Student: The target is a bacterial MazF family transcriptional regulator: MRRGEIYRTREAAPERGHKPGYYVVVSRDFIAAHDQIATVVCAPVYSEVLGIPTEIILEPAQGVHHRSAVRCDFLMLMFKSRLTSLVGALSSTKLRDLDLALRIALDLEVPR

The starting design is an 89-residue minibinder: DRARDMDRLAQLARDFRDLVDDGSLDPERYGELFRRFTGVARRLAARASPESARTVSRNLADGRRAVDARDFDAALKPMFYAVATLGDQ

Backbone model:
Amino acid sequence: MRRGEIYRTREAAPERGHKPGYYVVVSRDFIAAHDQIATVVCAPVYSEVLGIPTEIILEPAQGVHHRSAVRCDFLMLMFKSRLTSLVGALSSTKLRDLDLALRIALDLEVPR
Amino acid sequence: DRARDMDRLAQLARDFRDLVDDGSLDPERYGELFRRFTGVARRLAARASPESARTVSRNLADGRRAVDARDFDAALKPMFYAVATLGDQ
């Protein structure tokens, strides 16, 4: 498991109205790839696109079925065991977009 | 047409994933999908930067090893990394 990978859960999640969901791993690779660490920080993927700067747009080329948005304002800690099916990975360009969206979402300094 | 090839590449990766998710035990179907994926990926990589082409080649080799070992779940990661690399071109 690495940063920028997109997973589907098999189980329903309360934040999704009890439906399986899609999640992007945002934790650094030391955390995400570590066998002894059971949890990882993720950003959820939603079918509704709000058009705000803290979203990353996904298209079917990123493994989703339809145009979707990664919502960096709603970061969550997840057990890695819930992330059961790999459905895609962010490109380098989308990873840079993720970096910027996270800085905005957490009110961190945005590079010039 | 590059856009058409990118769409086909991503679709082949999703089709392969759908077989994994369905629990299919059909090695010939996985092999066919992976061969088609490799063909499209190599066509796209021929017009990519040398660095991107090397990254794609490495991922195709990893995916081939996984398919040959019948570890089909393990082929997903290199396939989607290849899609991501070529999508940046």
């Amino acid at each position: 498991m690495r940063r920028g990978e997109i997973y589907r859960t098999r189980e329903a999640a309360p934040e999704r109205g009890h439906k399986p969901g899609y999640y992007v791993v945002v934790s650094r690779d030391f955390i995400a790839a570590h066998d002894q660490i059971a949890t990882v920080v993720c950003a959820p993927v939603y079918s509704e696109v709000l058009g705000i700067p803290t979203e990353i747009i996904l298209e079917p080329a990123q493994g989703v079925h339809h145009r979707s948005a990664v919502r960096c304002d709603f970061l969550m800690l997840m057990f890695k065991s819930r992330l059961t099916s790999l459905v895609g990975a962010l490109s380098s360009t989308k990873l840079r977009d993720l970096d910027l969206a996270l800085r905005i979402a957490l009110d961190l300094e945005v590079p010039r | 047409d590059r856009a058409r090839d990118m769409d086909r590449l991503a679709q082949l990766a999703r089709d392969f994933r759908d077989l994994v998710d369905d629990g299919s035990l059909d090695p010939e179907r996985y092999g066919e999908l992976f061969r088609r994926f490799t063909g499209v990926a190599r066509r796209l990589a021929a017009r990519a930067s040398p660095e991107s082409a090397r990254t794609v080649s490495r991922n195709l080799a990893d995916g081939r090893r996984a398919v040959d070992a019948r570890d089909f779940d393990a082929a997903l990661k290199p396939m989607f990394y290849a899609v991501a690399t070529l999508g940046d071109q």

Where do they meet?

Tutor: Binder helices 1 and 4 cover the target strand around Leu86 to Ala89, its neighbors Glu5 and Arg8, and loops around Ala61 and Ser91. Every structure and outcome here comes from computation, and none from a measurement. Each mutant is made from, and compared with, the incumbent, the best design so far.

Student: What does R14T do?

Tutor: It is computed to be unfavorable. On binder helix 1, Arg14 hydrogen-bonds to the target's Pro60 backbone and touches Gly63. Threonine may be too short for this, though the mutant cannot be placed reliably.

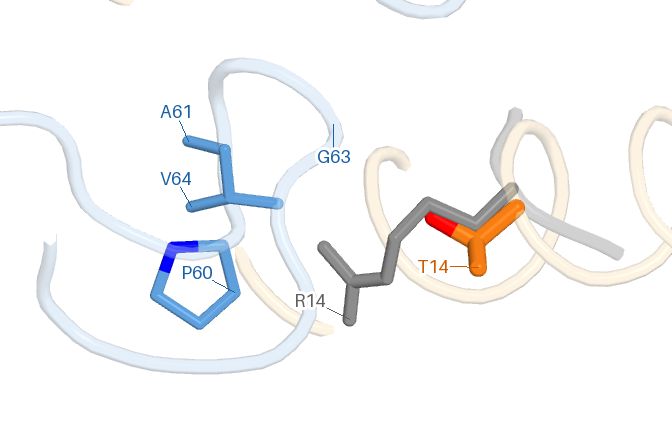
R14T, with the old side chain gray, the new one orange, and target residues including Pro60 and Gly63 blue. Here and below, any dashes link polar atoms that lie close in one sampled model; the text goes by what most predictions agree on, which may be fewer bonds.

Student: And R14Q, F80S and D88M together?

Tutor: A large predicted loss. Besides Arg14, this replaces two helix 4 residues: Phe80, which rests on target Val87 and Gly88, and Asp88, which hydrogen-bonds to the target from Ser91 to Thr93. No dependable complex emerges, and the blame cannot be divided.

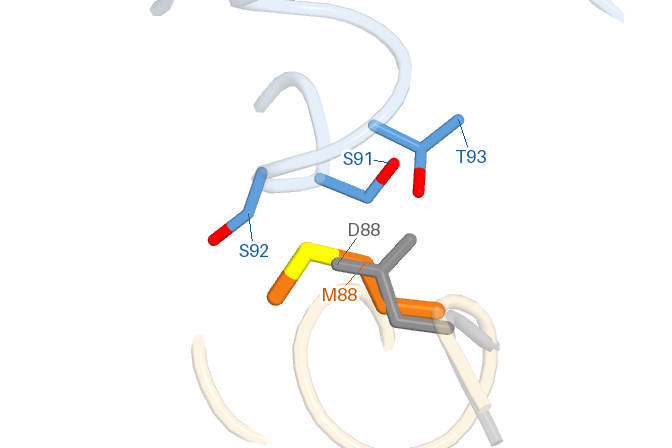
D88M, overlaid on the earlier pose, beside target Ser91, Ser92 and Thr93.

Student: What about R17N with D21W?

Tutor: That comes out behind in the prediction. On helix 1, Arg17 hydrogen-bonds to the target backbone at Gly63 and Val87, while binder Asp21 forms a salt bridge with target Arg8. The new contacts are uncertain, but asparagine has less reach and tryptophan has no charge.

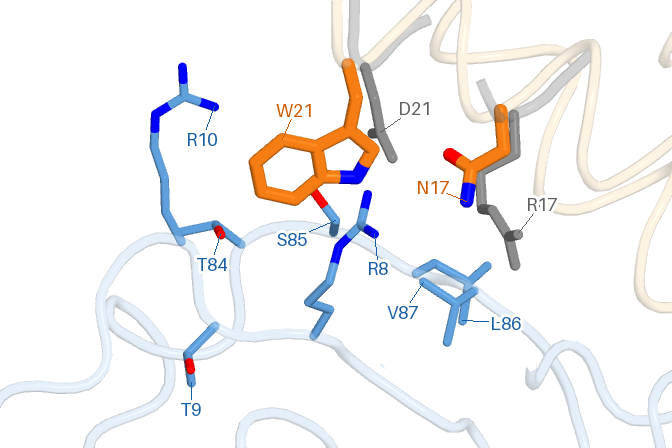
R17N and D21W near target Arg8, Ser85 and Val87.

Student: How do A10L, D21N and F80E fare?

Tutor: The mutant is far less likely to bind, by the model, and its position is unresolved. It enlarges helix 1's Ala10 beside target Ala61, neutralizes binder Asp21, and puts a charge where a ring covers target Val87. Any of these could hurt.

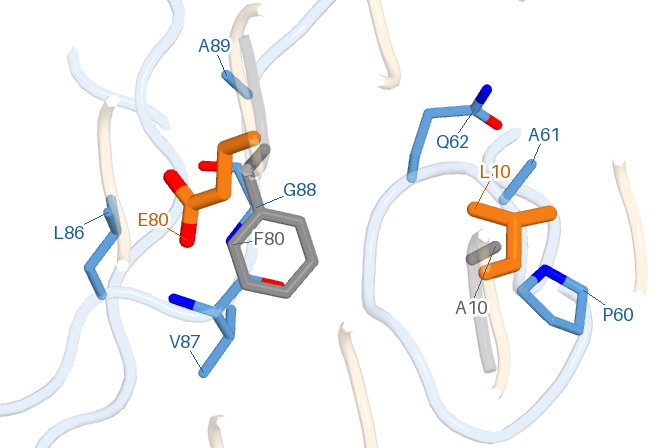
F80E and A10L, overlaid on the earlier pose, near target Ala61, Val87 and Gly88.

Student: R17L with D88N?

Tutor: It falls far behind in the prediction, with no trustworthy pose. Leucine cannot make arginine's side-chain hydrogen bonds, and neutral asparagine may be a poorer partner for the hydroxyls of target Ser91 and Thr93.

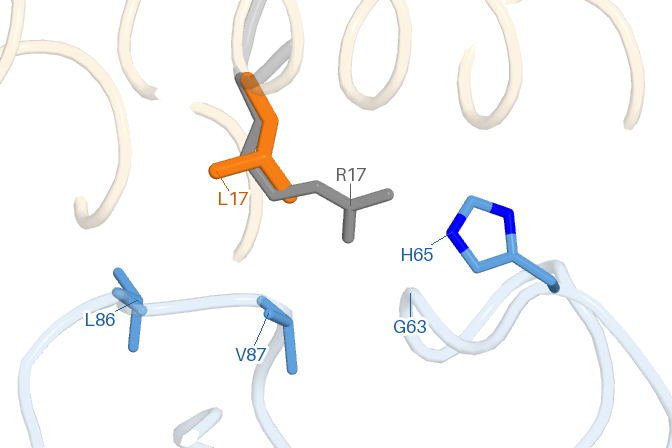
R17L, overlaid on the earlier pose, near target Gly63 and Val87.

Student: What happens with A84S?

Tutor: A predicted loss. Ala84 on helix 4 sits against target Ser91. An added hydroxyl may fit poorly there, but the mutant's placement is too uncertain to tell.

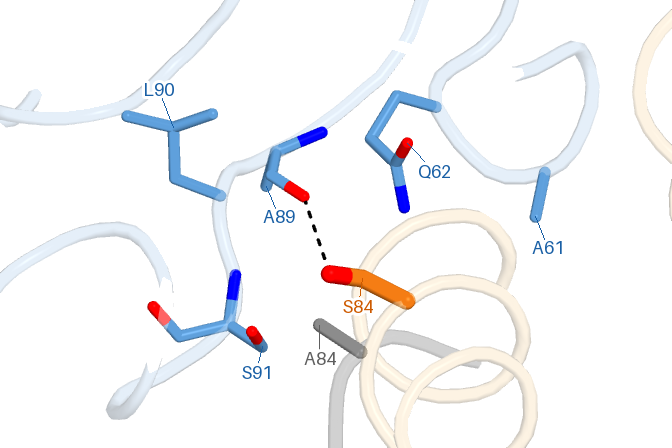
A84S beside target Ala89, Leu90 and Ser91.

Student: And R17F?

Tutor: That is computed to be strongly unfavorable. No reliable contacts emerge, but a phenyl ring cannot replace arginine's hydrogen bonds to the target backbone, suggesting this position needs a polar tip.

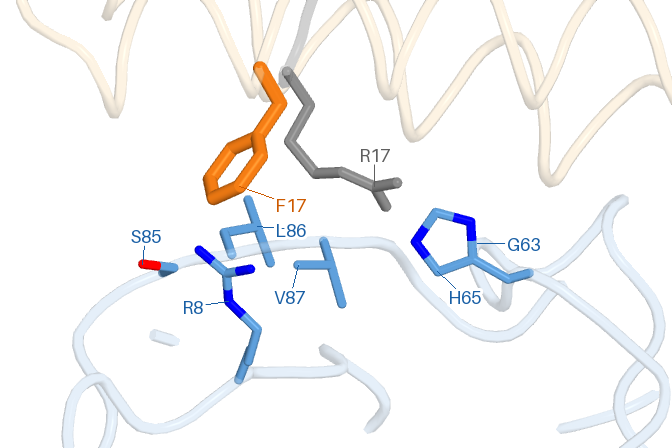
R17F near target Arg8, Gly63 and Val87.

Student: What does K77R do?

Tutor: It brings a large predicted gain and becomes the incumbent. Lys77 on helix 4 forms a salt bridge with target Glu5 and leans on Leu86. Arginine keeps both and adds a hydrogen bond to target Tyr7, so its broad guanidinium group probably helps by serving two partners. Binder Phe80 also gains contact with target Leu86, while binder Arg17 loses its bond to target Val87 and nears the like-charged Arg8.

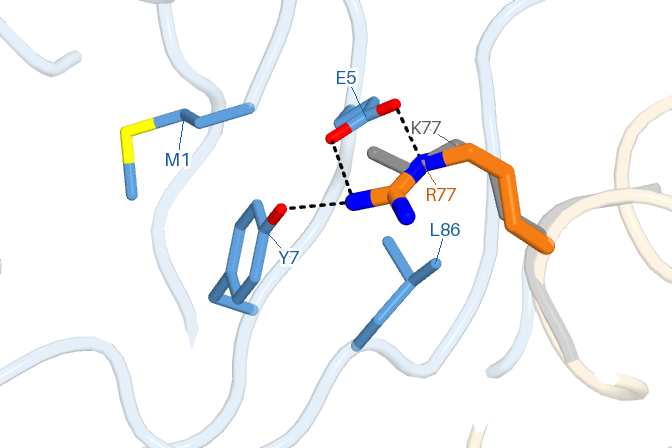
K77R with target Glu5, Tyr7 and Leu86.

Student: With Arg77 in place, what about F80L?

Tutor: It comes out behind in the prediction. Leucine touches target Leu86, Val87 and Gly88, just as phenylalanine does. Further along the binder helix, Ala84 leaves target Ser91 and Asp88 loses its bond to the target's Thr93 backbone. That may outweigh a new bond from binder Asp21 to target Ser85.

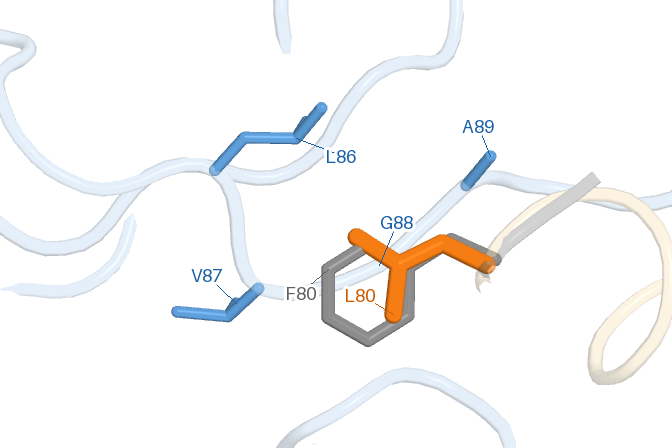
F80L against target Leu86, Val87 and Gly88.

Student: R14K, F80M and Y81K?

Tutor: By the model, that mutant is much less likely to bind. Tyr81 on helix 4 hydrogen-bonds to target Glu5 and lies against Ala89. Trading two neighboring rings for flexible chains may loosen the packing, but the pose is uncertain and R14K could contribute.

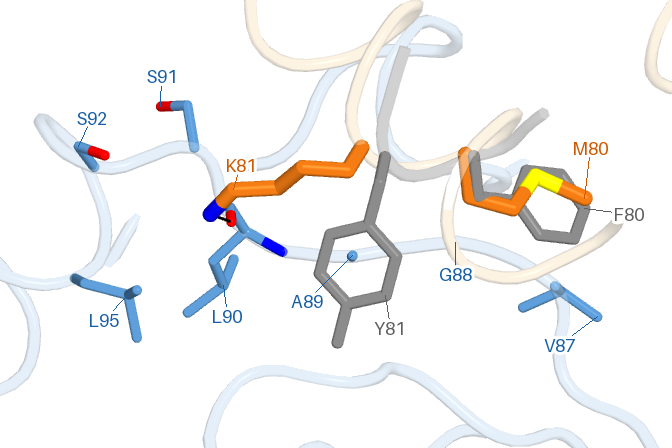
F80M and Y81K near target Val87, Ala89 and Ser91.

Student: How about R17K, R77A and Y81F?

Tutor: The combination is computed to be unfavorable. Binder Ala77 only grazes target Glu5 and Leu86, giving up the salt bridge and the Tyr7 bond. Binder Phe81 still touches Glu5 but cannot hydrogen-bond to it, and Lys17 bonds to target Ser85 instead of the Leu86 backbone. The binder also shifts, losing its salt bridge to target Arg8.

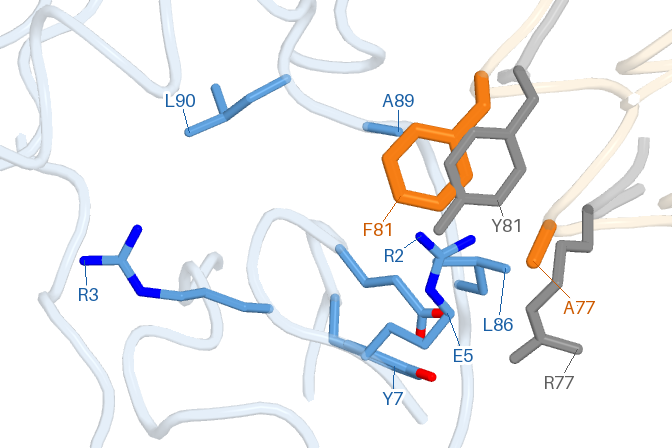
Y81F and R77A near target Glu5, Tyr7 and Leu86.

Student: And R17Y?

Tutor: A loss, in the prediction. Tyrosine stays against target Val87 and hydrogen-bonds to Arg8, removing a like-charge pairing. However, it lacks arginine's bond to the target's Leu86 backbone, which may matter more.

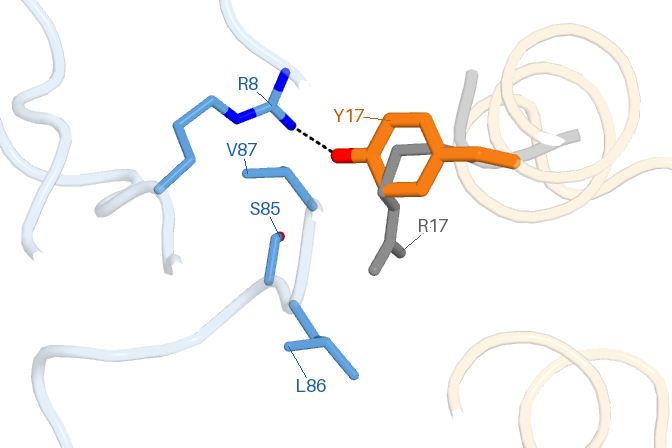
R17Y beside target Arg8, Leu86 and Val87.

Student: What does F80Y do?

Tutor: It comes out about level in the prediction, so the incumbent stays. Tyrosine keeps the packing and adds a hydrogen bond to the target's Leu86 backbone, while binder Tyr81 loses its packing against target Glu5. These may offset each other.

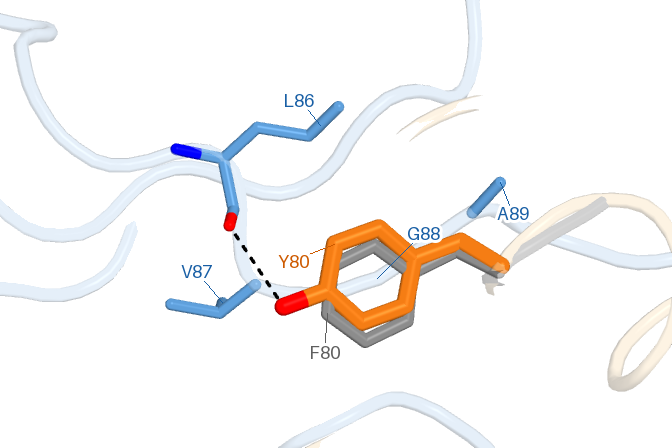
F80Y against target Leu86, Val87 and Gly88.

Student: D1G with F80L?

Tutor: Less likely to bind, by the model. Binder position 1, in a loop, makes no lasting target contact either way. Leucine covers the same strand as phenylalanine, and binder Tyr81 loses its packing against target Glu5. The outcome resembles F80L alone.

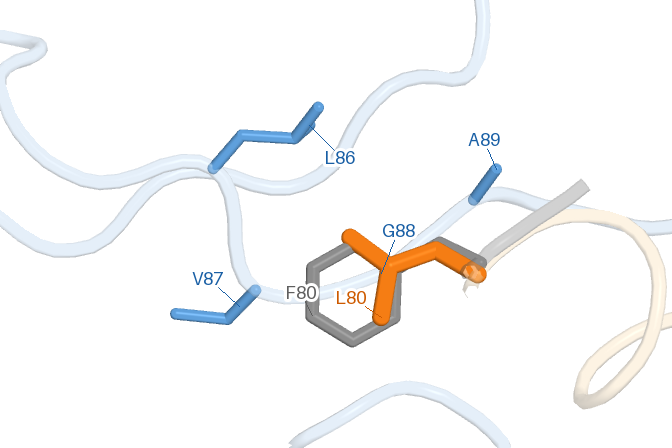
F80L beside target Leu86 through Ala89.

Student: A74E, P78Q and F80L?

Tutor: This mutant comes out ahead in the prediction, and all three swaps carry forward. Leu80 keeps the strand contacts, binder Asp21 gains a bond to target Ser85, and binder Arg77 shifts its packing from target Leu86 to Glu5, near Arg2. Positions 74 and 78 on helix 4 make no stable target contact before or after, so the contacts explain little. Since F80L alone is a predicted loss, the other swaps or the combination probably account for the gain. Removing proline might steady the helix.

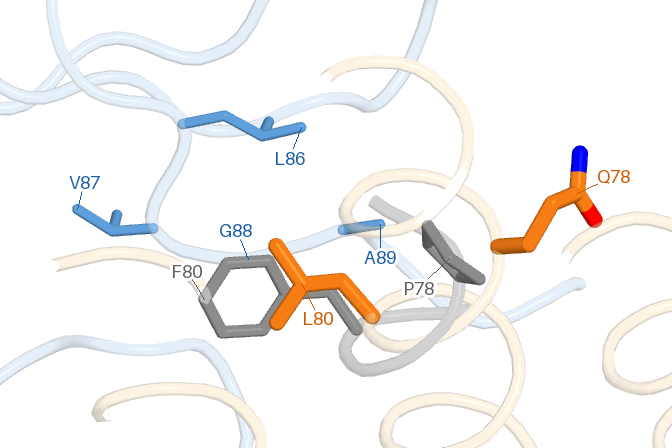
F80L and P78Q with target Leu86 through Ala89.

Student: What about A10M with D73T?

Tutor: The pair is computed to be favorable and is kept. In the incumbent, Ala10 no longer touches the target consistently, whereas methionine reaches target Pro60 and Ala61. Position 73 on helix 4 has no steady contact with either side chain. The added nonpolar packing is a plausible cause, though neither swap appears alone.

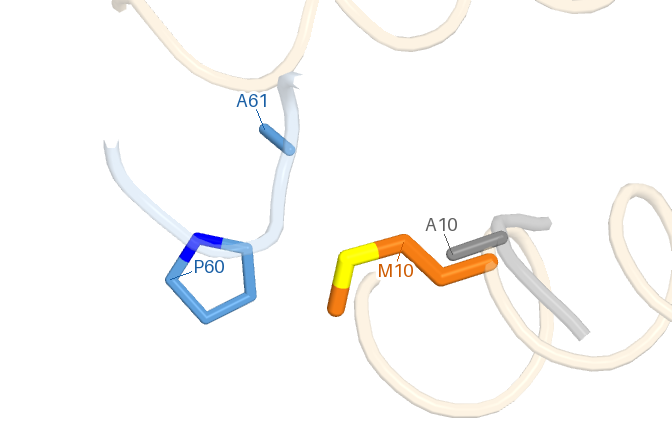
A10M beside target Pro60 and Ala61.

Student: Which design is best overall?

Tutor: The one carrying A10M, D73T, A74E, K77R, P78Q and F80L, far ahead of the start in the prediction: DRARDMDRLMQLARDFRDLVDDGSLDPERYGELFRRFTGVARRLAARASPESARTVSRNLADGRRAVDARDFTEALRQMLYAVATLGDQ

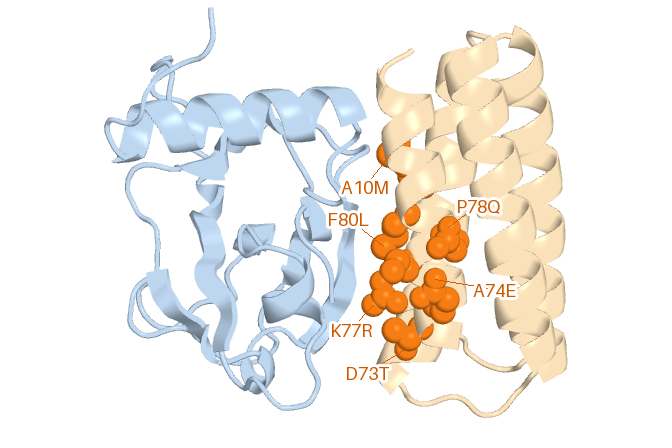
The whole final complex, target pale blue and binder pale orange, with side chains that differ from the start as orange spheres.

Student: So what does this target want from a binder?

Tutor: The predictions favor arginine at binder position 77 and tyrosine at 81, both engaging target Glu5, with K77R the clearest single gain. They favor a sizable hydrophobic or aromatic residue at 80 over target Leu86 to Gly88, though leucine comes out ahead only alongside Glu74 and Gln78. In the best design, binder Met10 and Val83 cover target Ala61, and Ala84 fits against target Ser91. The binder's acids Glu74, Asp21 and Asp88 meet target Arg2, Ser85 and Ser91, respectively.

Arginine remains preferred at binder position 17, despite nearby target Arg8. Every mutant replacing binder Arg14 also falls behind, although it makes no steady contact in the final complex. The predictions argue against rings at 17 and serine at 84 and, less firmly because the swaps come in groups, against alanine at 77 and serine or glutamate at 80.